User: The target is a Mor transcription activator family protein from Neisseriaceae.

Target sequence: MQKDDWDCLPESMQQIAEVIGLDGAERLVRAVGGARFKFGKGRHNTARMKLLRQAVGKAGADKLAAVFGGDELYIPRCTVQLRKVRNRRFRAAFMALTDGGKTSKAMALTELCPQFGLSHRTADKILAEREEVAVQGALFD

Starting nanobody, numbered sequentially: QLQLVESGGGLVQAGGSMRLSCAASRNVNFILSGWHRQAPGKQRELVAKISNGGTDYADSVKGRFTISRDNTKNTVYLQMNSLKVEDTAVYYCAALPLVTMEAYWGQGTQVTVSS

In silico complex, binder last:
Amino acid sequence: MQKDDWDCLPESMQQIAEVIGLDGAERLVRAVGGARFKFGKGRHNTARMKLLRQAVGKAGADKLAAVFGGDELYIPRCTVQLRKVRNRRFRAAFMALTDGGKTSKAMALTELCPQFGLSHRTADKILAEREEVAVQGALFD
Amino acid sequence: QLQLVESGGGLVQAGGSMRLSCAASRNVNFILSGWHRQAPGKQRELVAKISNGGTDYADSVKGRFTISRDNTKNTVYLQMNSLKVEDTAVYYCAALPLVTMEAYWGQGTQVTVSS
Repeated sequence: MQKDDWDCLPESMQQIAEVIGLDGAERLVRAVGGARFKFGKGRHNTARMKLLRQAVGKAGADKLAAVFGGDELYIPRCTVQLRKVRNRRFRAAFMALTDGGKTSKAMALTELCPQFGLSHRTADKILAEREEVAVQGALFD
Repeated sequence: QLQLVESGGGLVQAGGSMRLSCAASRNVNFILSGWHRQAPGKQRELVAKISNGGTDYADSVKGRFTISRDNTKNTVYLQMNSLKVEDTAVYYCAALPLVTMEAYWGQGTQVTVSS
């Protein structure tokens, strides 16, 4: 059984992604990856809290402060790994919404793409690449 | 661990109303939440689902049941109106967290509709 890239992420990054989503977690890593980050408590307007709001938005920053306020976490440089997890989760979510014909492909993309930070074009590539990899394997047999 | 706890079931007369609740033990972003039911001797069936894109219902409950959620309370509701004996079942809530996509299920709550 192939090891899931999600399981290879540090627990802190898993918790961050659960709070602000995989797209938000990737933006946080791009802004502060490779450093320890102290999450502020409440109303302090520090440079770190301004950076956090710029990276993940006010709503995301508020959620992280509520969960991690007062904590200091190491933020690893893991954008490649986060993108792999994002793509796998996007495919799973798409299949869950469209399985049994309950949500059309068009509606599933409209719903899911904003949540994953994807264009419809990139989403189509993600869905096609999974199938093409499997077909490519069979073509070389 | 994330748990889903159903409440609100019980005995109700036909034509009556009942509201089920499903509370999550942690604040988690669920891409999809829903209610299933299993009547005696029958397969479990989807009753209603809710996502950011909207709601959907089984044909047998359209116009009578309403799914909603309160993200501040991590709770999903099923409002059941104009209940029929055929609605008698164990009702299960289910939810898919966006980041793990591993389904969580509650233990179920019995709804019994008497004539």

Advisor: Every structure and effect described here comes from computational prediction rather than measurement.

User: Does the nanobody with L96F and L98F show enhanced affinity over the start?

Advisor: No, predicted affinity is diminished. In CDR3, L96 grazes target A96, and L98 rests against target Q115 and F116. Aromatic rings may fit poorly here, but the variant's contacts are uncertain.

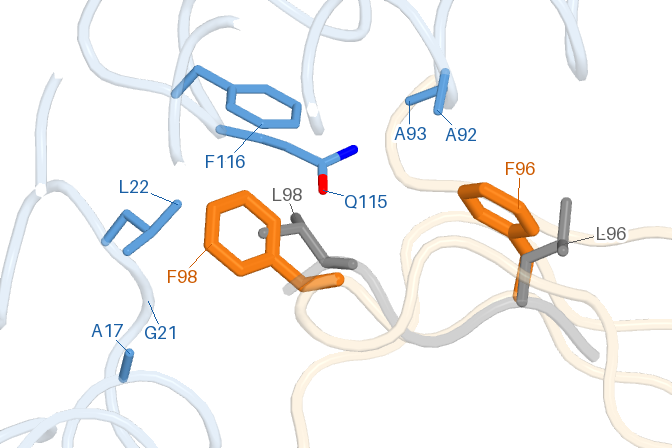
L96F and L98F near target A92, A93, Q115 and F116, with old side chains gray, new ones orange and target residues blue. These views use one predicted model apiece and draw its polar contacts as dashes; the discussion ignores those that don't recur across predictions.

User: How do I31H and S51Y look for binding?

Advisor: Poor; modelled binding deteriorates. I31 in CDR1 touches target L112, and S51 in CDR2 hydrogen-bonds to target E111. The replacements cannot be placed reliably, but could disturb either contact.

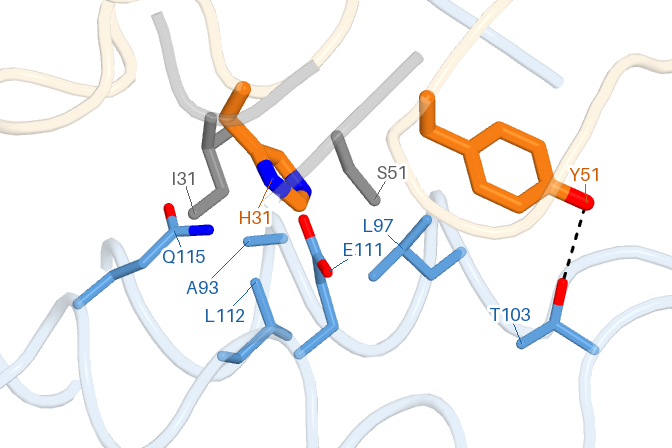
I31H and S51Y beside target E111 and L112.

User: Imagine the start with only R26W and G53R. How would its affinity compare?

Advisor: It is predicted to be lower. Tryptophan cannot keep the salt bridge from CDR1's R26 to target E18. G53 in CDR2 only brushes target E111, and where an arginine would settle is unclear.

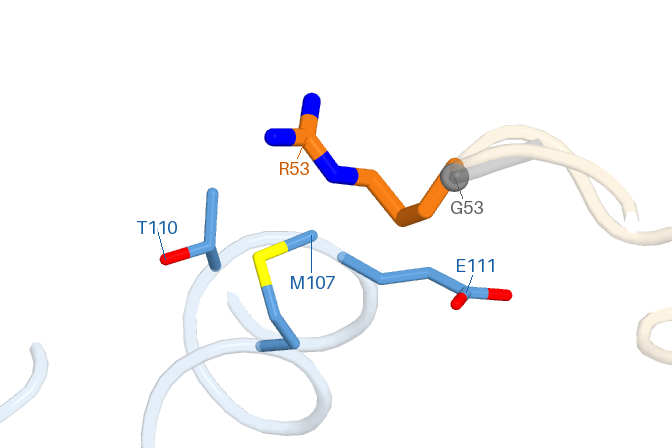
G53R, overlaid on the earlier pose, near target M107, T110 and E111.

User: Do N52Y and V99I enhance affinity?

Advisor: No, computed affinity falls. N52 in CDR2 skims target E111 and Q115, while V99 in CDR3 nestles among target W6, A17, E18 and L22. That site may lack room for isoleucine, though no dependable pose shows this.

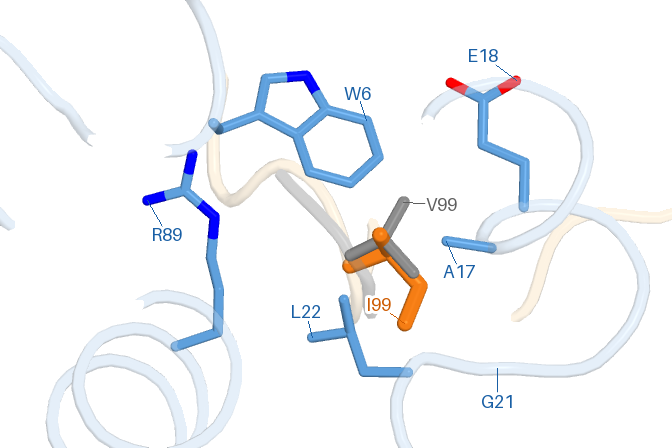
V99I among target W6, A17, E18 and L22.

User: What is the outlook for R26H with M101D?

Advisor: Poor, with weaker binding expected. The new geometry is unresolved, but histidine probably forfeits the salt bridge to target E18, and aspartate puts a charge where CDR3's M101 lies against target R89, A92 and A93.

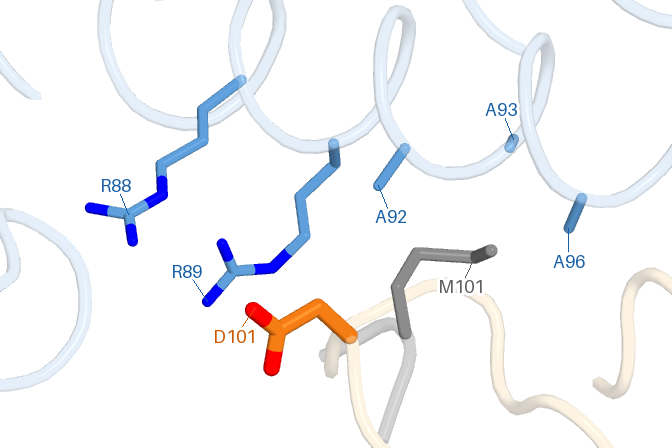
M101D, overlaid on the earlier pose, beside target R89, A92 and A93.

User: Suppose only I31T and S51K are made. How does affinity compare?

Advisor: Predicted affinity is lower, so the start remains the best design so far. Threonine offers target L112 less hydrophobic surface, and lysine replaces the serine bonded to target E111. Without a reliable pose, either could be responsible.

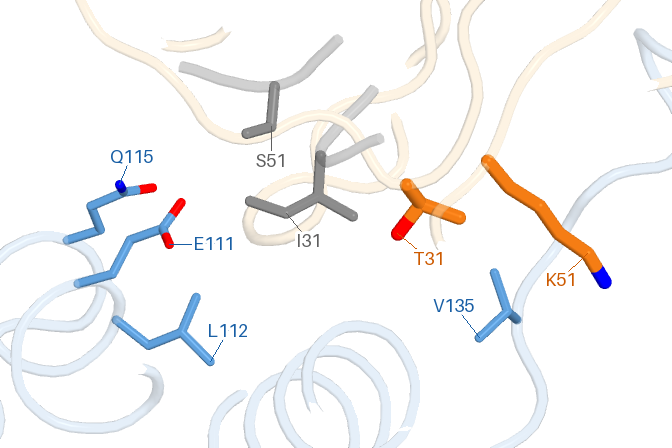
I31T and S51K near target E111, L112 and Q115.

User: Does the design with I31L and N52V bind more tightly?

Advisor: Yes, predicted affinity is enhanced, and both substitutions carry forward. L31 contacts target A93 and L97, whereas I31 met L112. V52 sits against target L97 and E111, where asparagine made only glancing contacts. Covering hydrophobic L97 plausibly helps, though the two contributions cannot be separated.

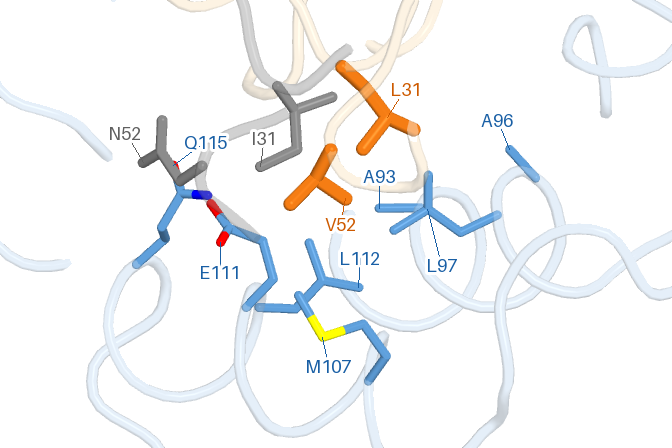
I31L and N52V among target A93, L97, E111 and L112.

User: How do V52Y and T100K look on that design?

Advisor: Very poor; modelled binding deteriorates sharply. T100 in CDR3 leans on target W6, and its backbone hydrogen-bonds to target R89. Lysine might repel that arginine, and tyrosine might crowd target L97 and E111, but neither placement is trustworthy.

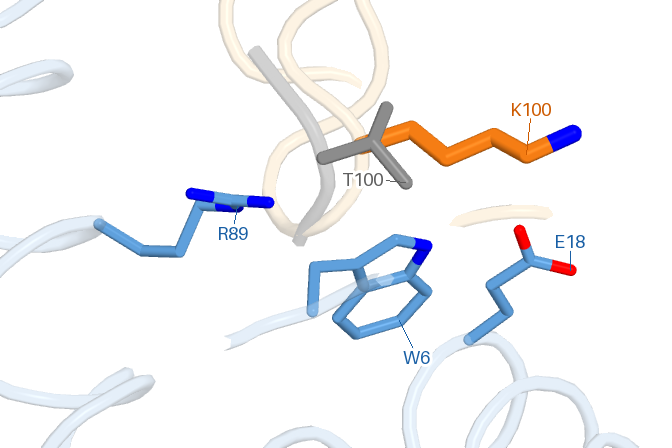
T100K near target W6, E18 and R89.

User: Imagine the best design so far with G53L and A103K. How would affinity compare?

Advisor: It is predicted to be higher, and both are kept. G53 hardly reached target T103, whereas L53 meets target L97, T103, M107 and E111. In CDR3, A103's backbone hydrogen bond to target Q136 gives way to K103 touching target F140 and bonding to its backbone.

Elsewhere, binder L32 gains target A96, and binder H36 shifts its hydrogen bonding from the backbone of target L139 to F140 and D141. Binder K49 loses its bond to target F140, and binder L96 loses target Q136. Both the added packing and this rearrangement may contribute.

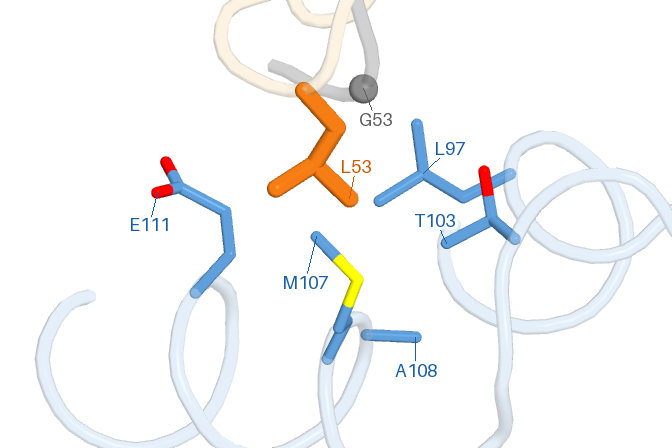
G53L among target L97, T103, M107 and E111.

User: Do L53I and T100I enhance affinity over that design?

Advisor: No, computed affinity is greatly diminished. Isoleucine branches closer to the backbone than leucine, possibly spoiling the fit around target M107, and T100I removes a hydroxyl near target W6. The new contacts are too uncertain to settle the cause.

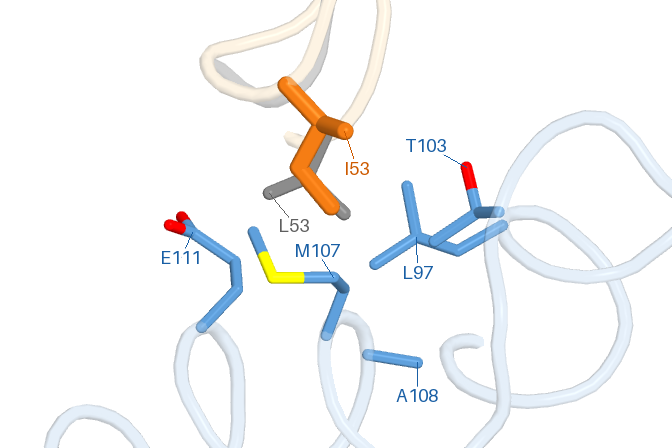
L53I among target L97, T103, M107 and E111.

User: How about R26K with S33K?

Advisor: Very poor; expected binding drops steeply. In the best design so far, these CDR1 residues only graze target E18 and F140, respectively. Such light contacts do not explain the loss, and the variant has no clear pose.

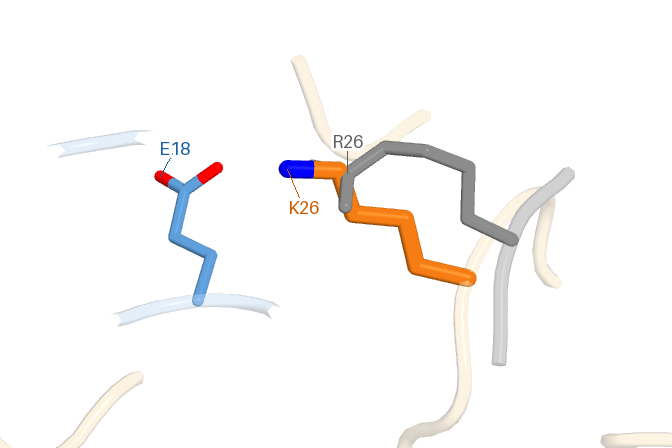
R26K, overlaid on the earlier pose, beside target E18.

User: If the only substitutions are L32W and V99N, where does affinity land?

Advisor: Far lower, by prediction. L32 in CDR1 contacts target A96 and F140, and V99 contacts target W6 and A17. Excess bulk or added polarity could upset these hydrophobic sites, although the resulting arrangement is unknown.

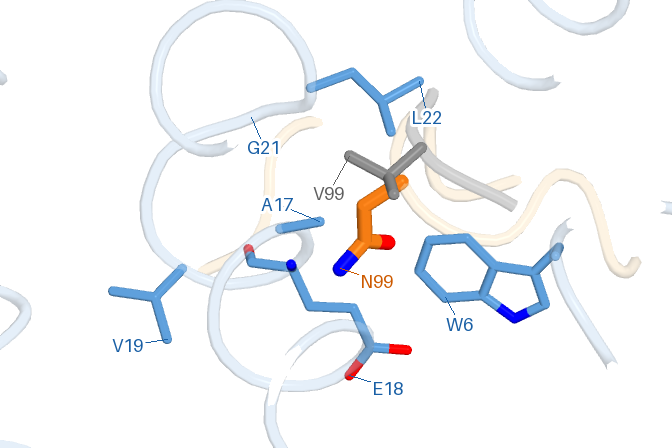
V99N, overlaid on the earlier pose, near target W6, A17 and L22.

User: Is affinity enhanced by N29D and T100I?

Advisor: No, modelled affinity is much diminished, with no dependable pose. N29 in CDR1 hydrogen-bonds to target Q115, and T100 adjoins target W6. Both designs containing T100I fare badly, which casts suspicion on it without isolating it.

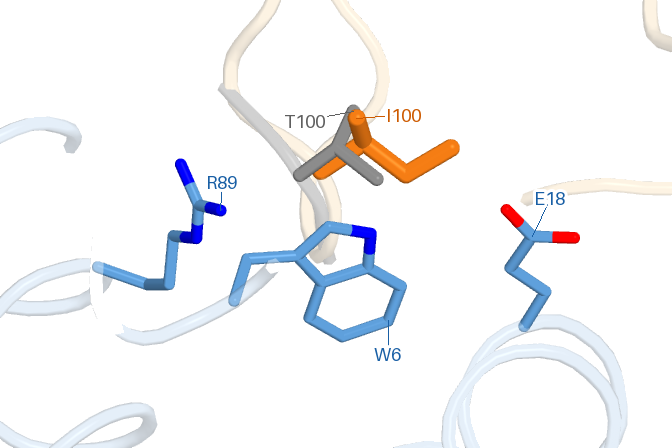
T100I near target W6, E18 and R89.

User: How do D56T and L96W look for binding?

Advisor: Very poor; predicted binding weakens greatly. Threonine cannot maintain the salt bridge from CDR2's D56 to target K102. Tryptophan, whose placement is uncertain, may be too large where L96 meets target L139 and F140.

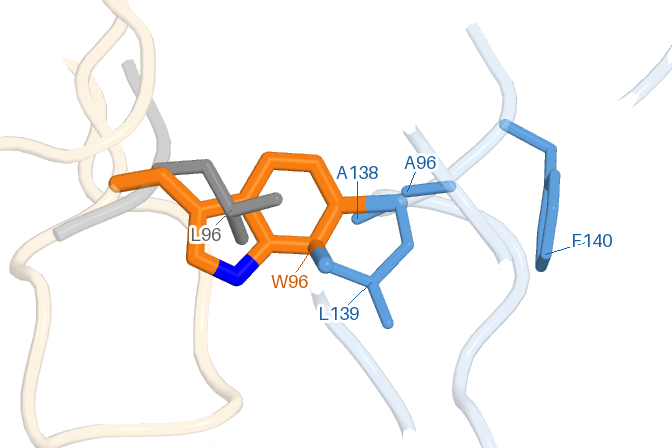
L96W beside target A96, L139 and F140.

User: Picture the best design so far with V52N and E102R. How would affinity compare?

Advisor: It is predicted to be far higher, and both are kept. N52, the starting residue, retains valine's contact with target E111 and adds a hydrogen bond to it. In CDR3, E102 had no steady partner, while R102 forms salt bridges with target D4 and D7, despite the like charge of nearby target R89. Matching that acidic pair probably helps, but neither substitution is assessed alone.

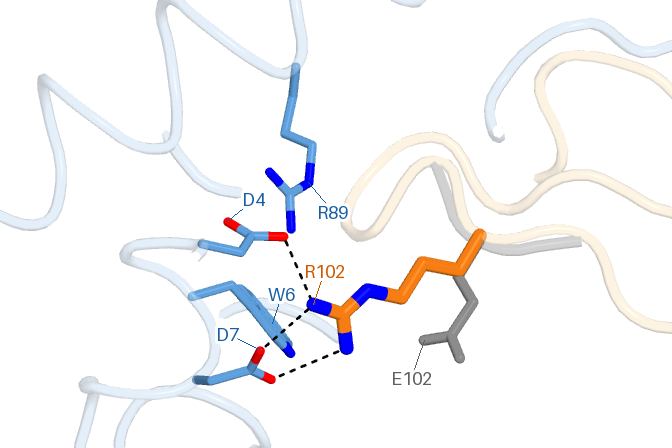
E102R near target D4, W6, D7 and R89.

User: Which design ranks highest overall, and what does this target want?

Advisor: The best design differs from the start by I31L, G53L, E102R and A103K. It is predicted to bind far better, with a confidently modelled interface.

Its sequence: QLQLVESGGGLVQAGGSMRLSCAASRNVNFLLSGWHRQAPGKQRELVAKISNLGTDYADSVKGRFTISRDNTKNTVYLQMNSLKVEDTAVYYCAALPLVTMRKYWGQGTQVTVSS

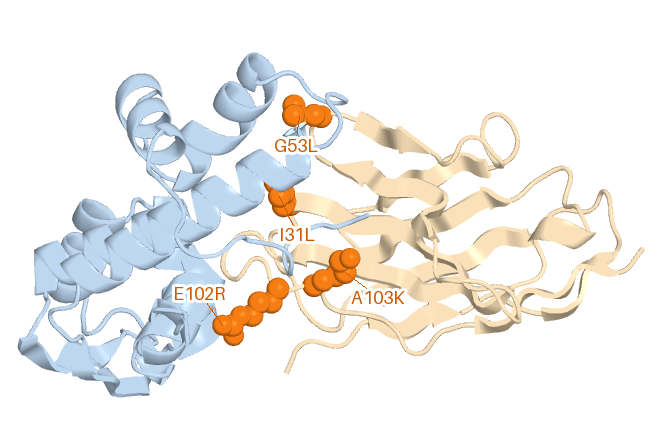
The whole complex, with the target pale blue, the binder pale orange and side chains differing from the start as orange spheres.

The predictions favor a largely hydrophobic CDR3: L98 against target Q115 and F116, V99 among target W6, A17 and L22, and M101 over target A92 and A93. The backbones of V99 and T100 bond to target R89. Leucines suit binder positions 31 and 53, covering target L97 and M107, while binder L32, H36, L96 and K103 surround target F140.

Around that core, they favor complementary charges: binder R102 with target D4 and D7, binder R26 with E18, binder D56 with K102, and binder K49 with D141. Binder N29 and N52 supply hydrogen bonds to target Q115 and E111.

They disfavor designs that put aromatics at binder positions 32, 52, 96 or 98, replace V99, T100 or M101, or remove salt bridges, although each warning rests on paired substitutions.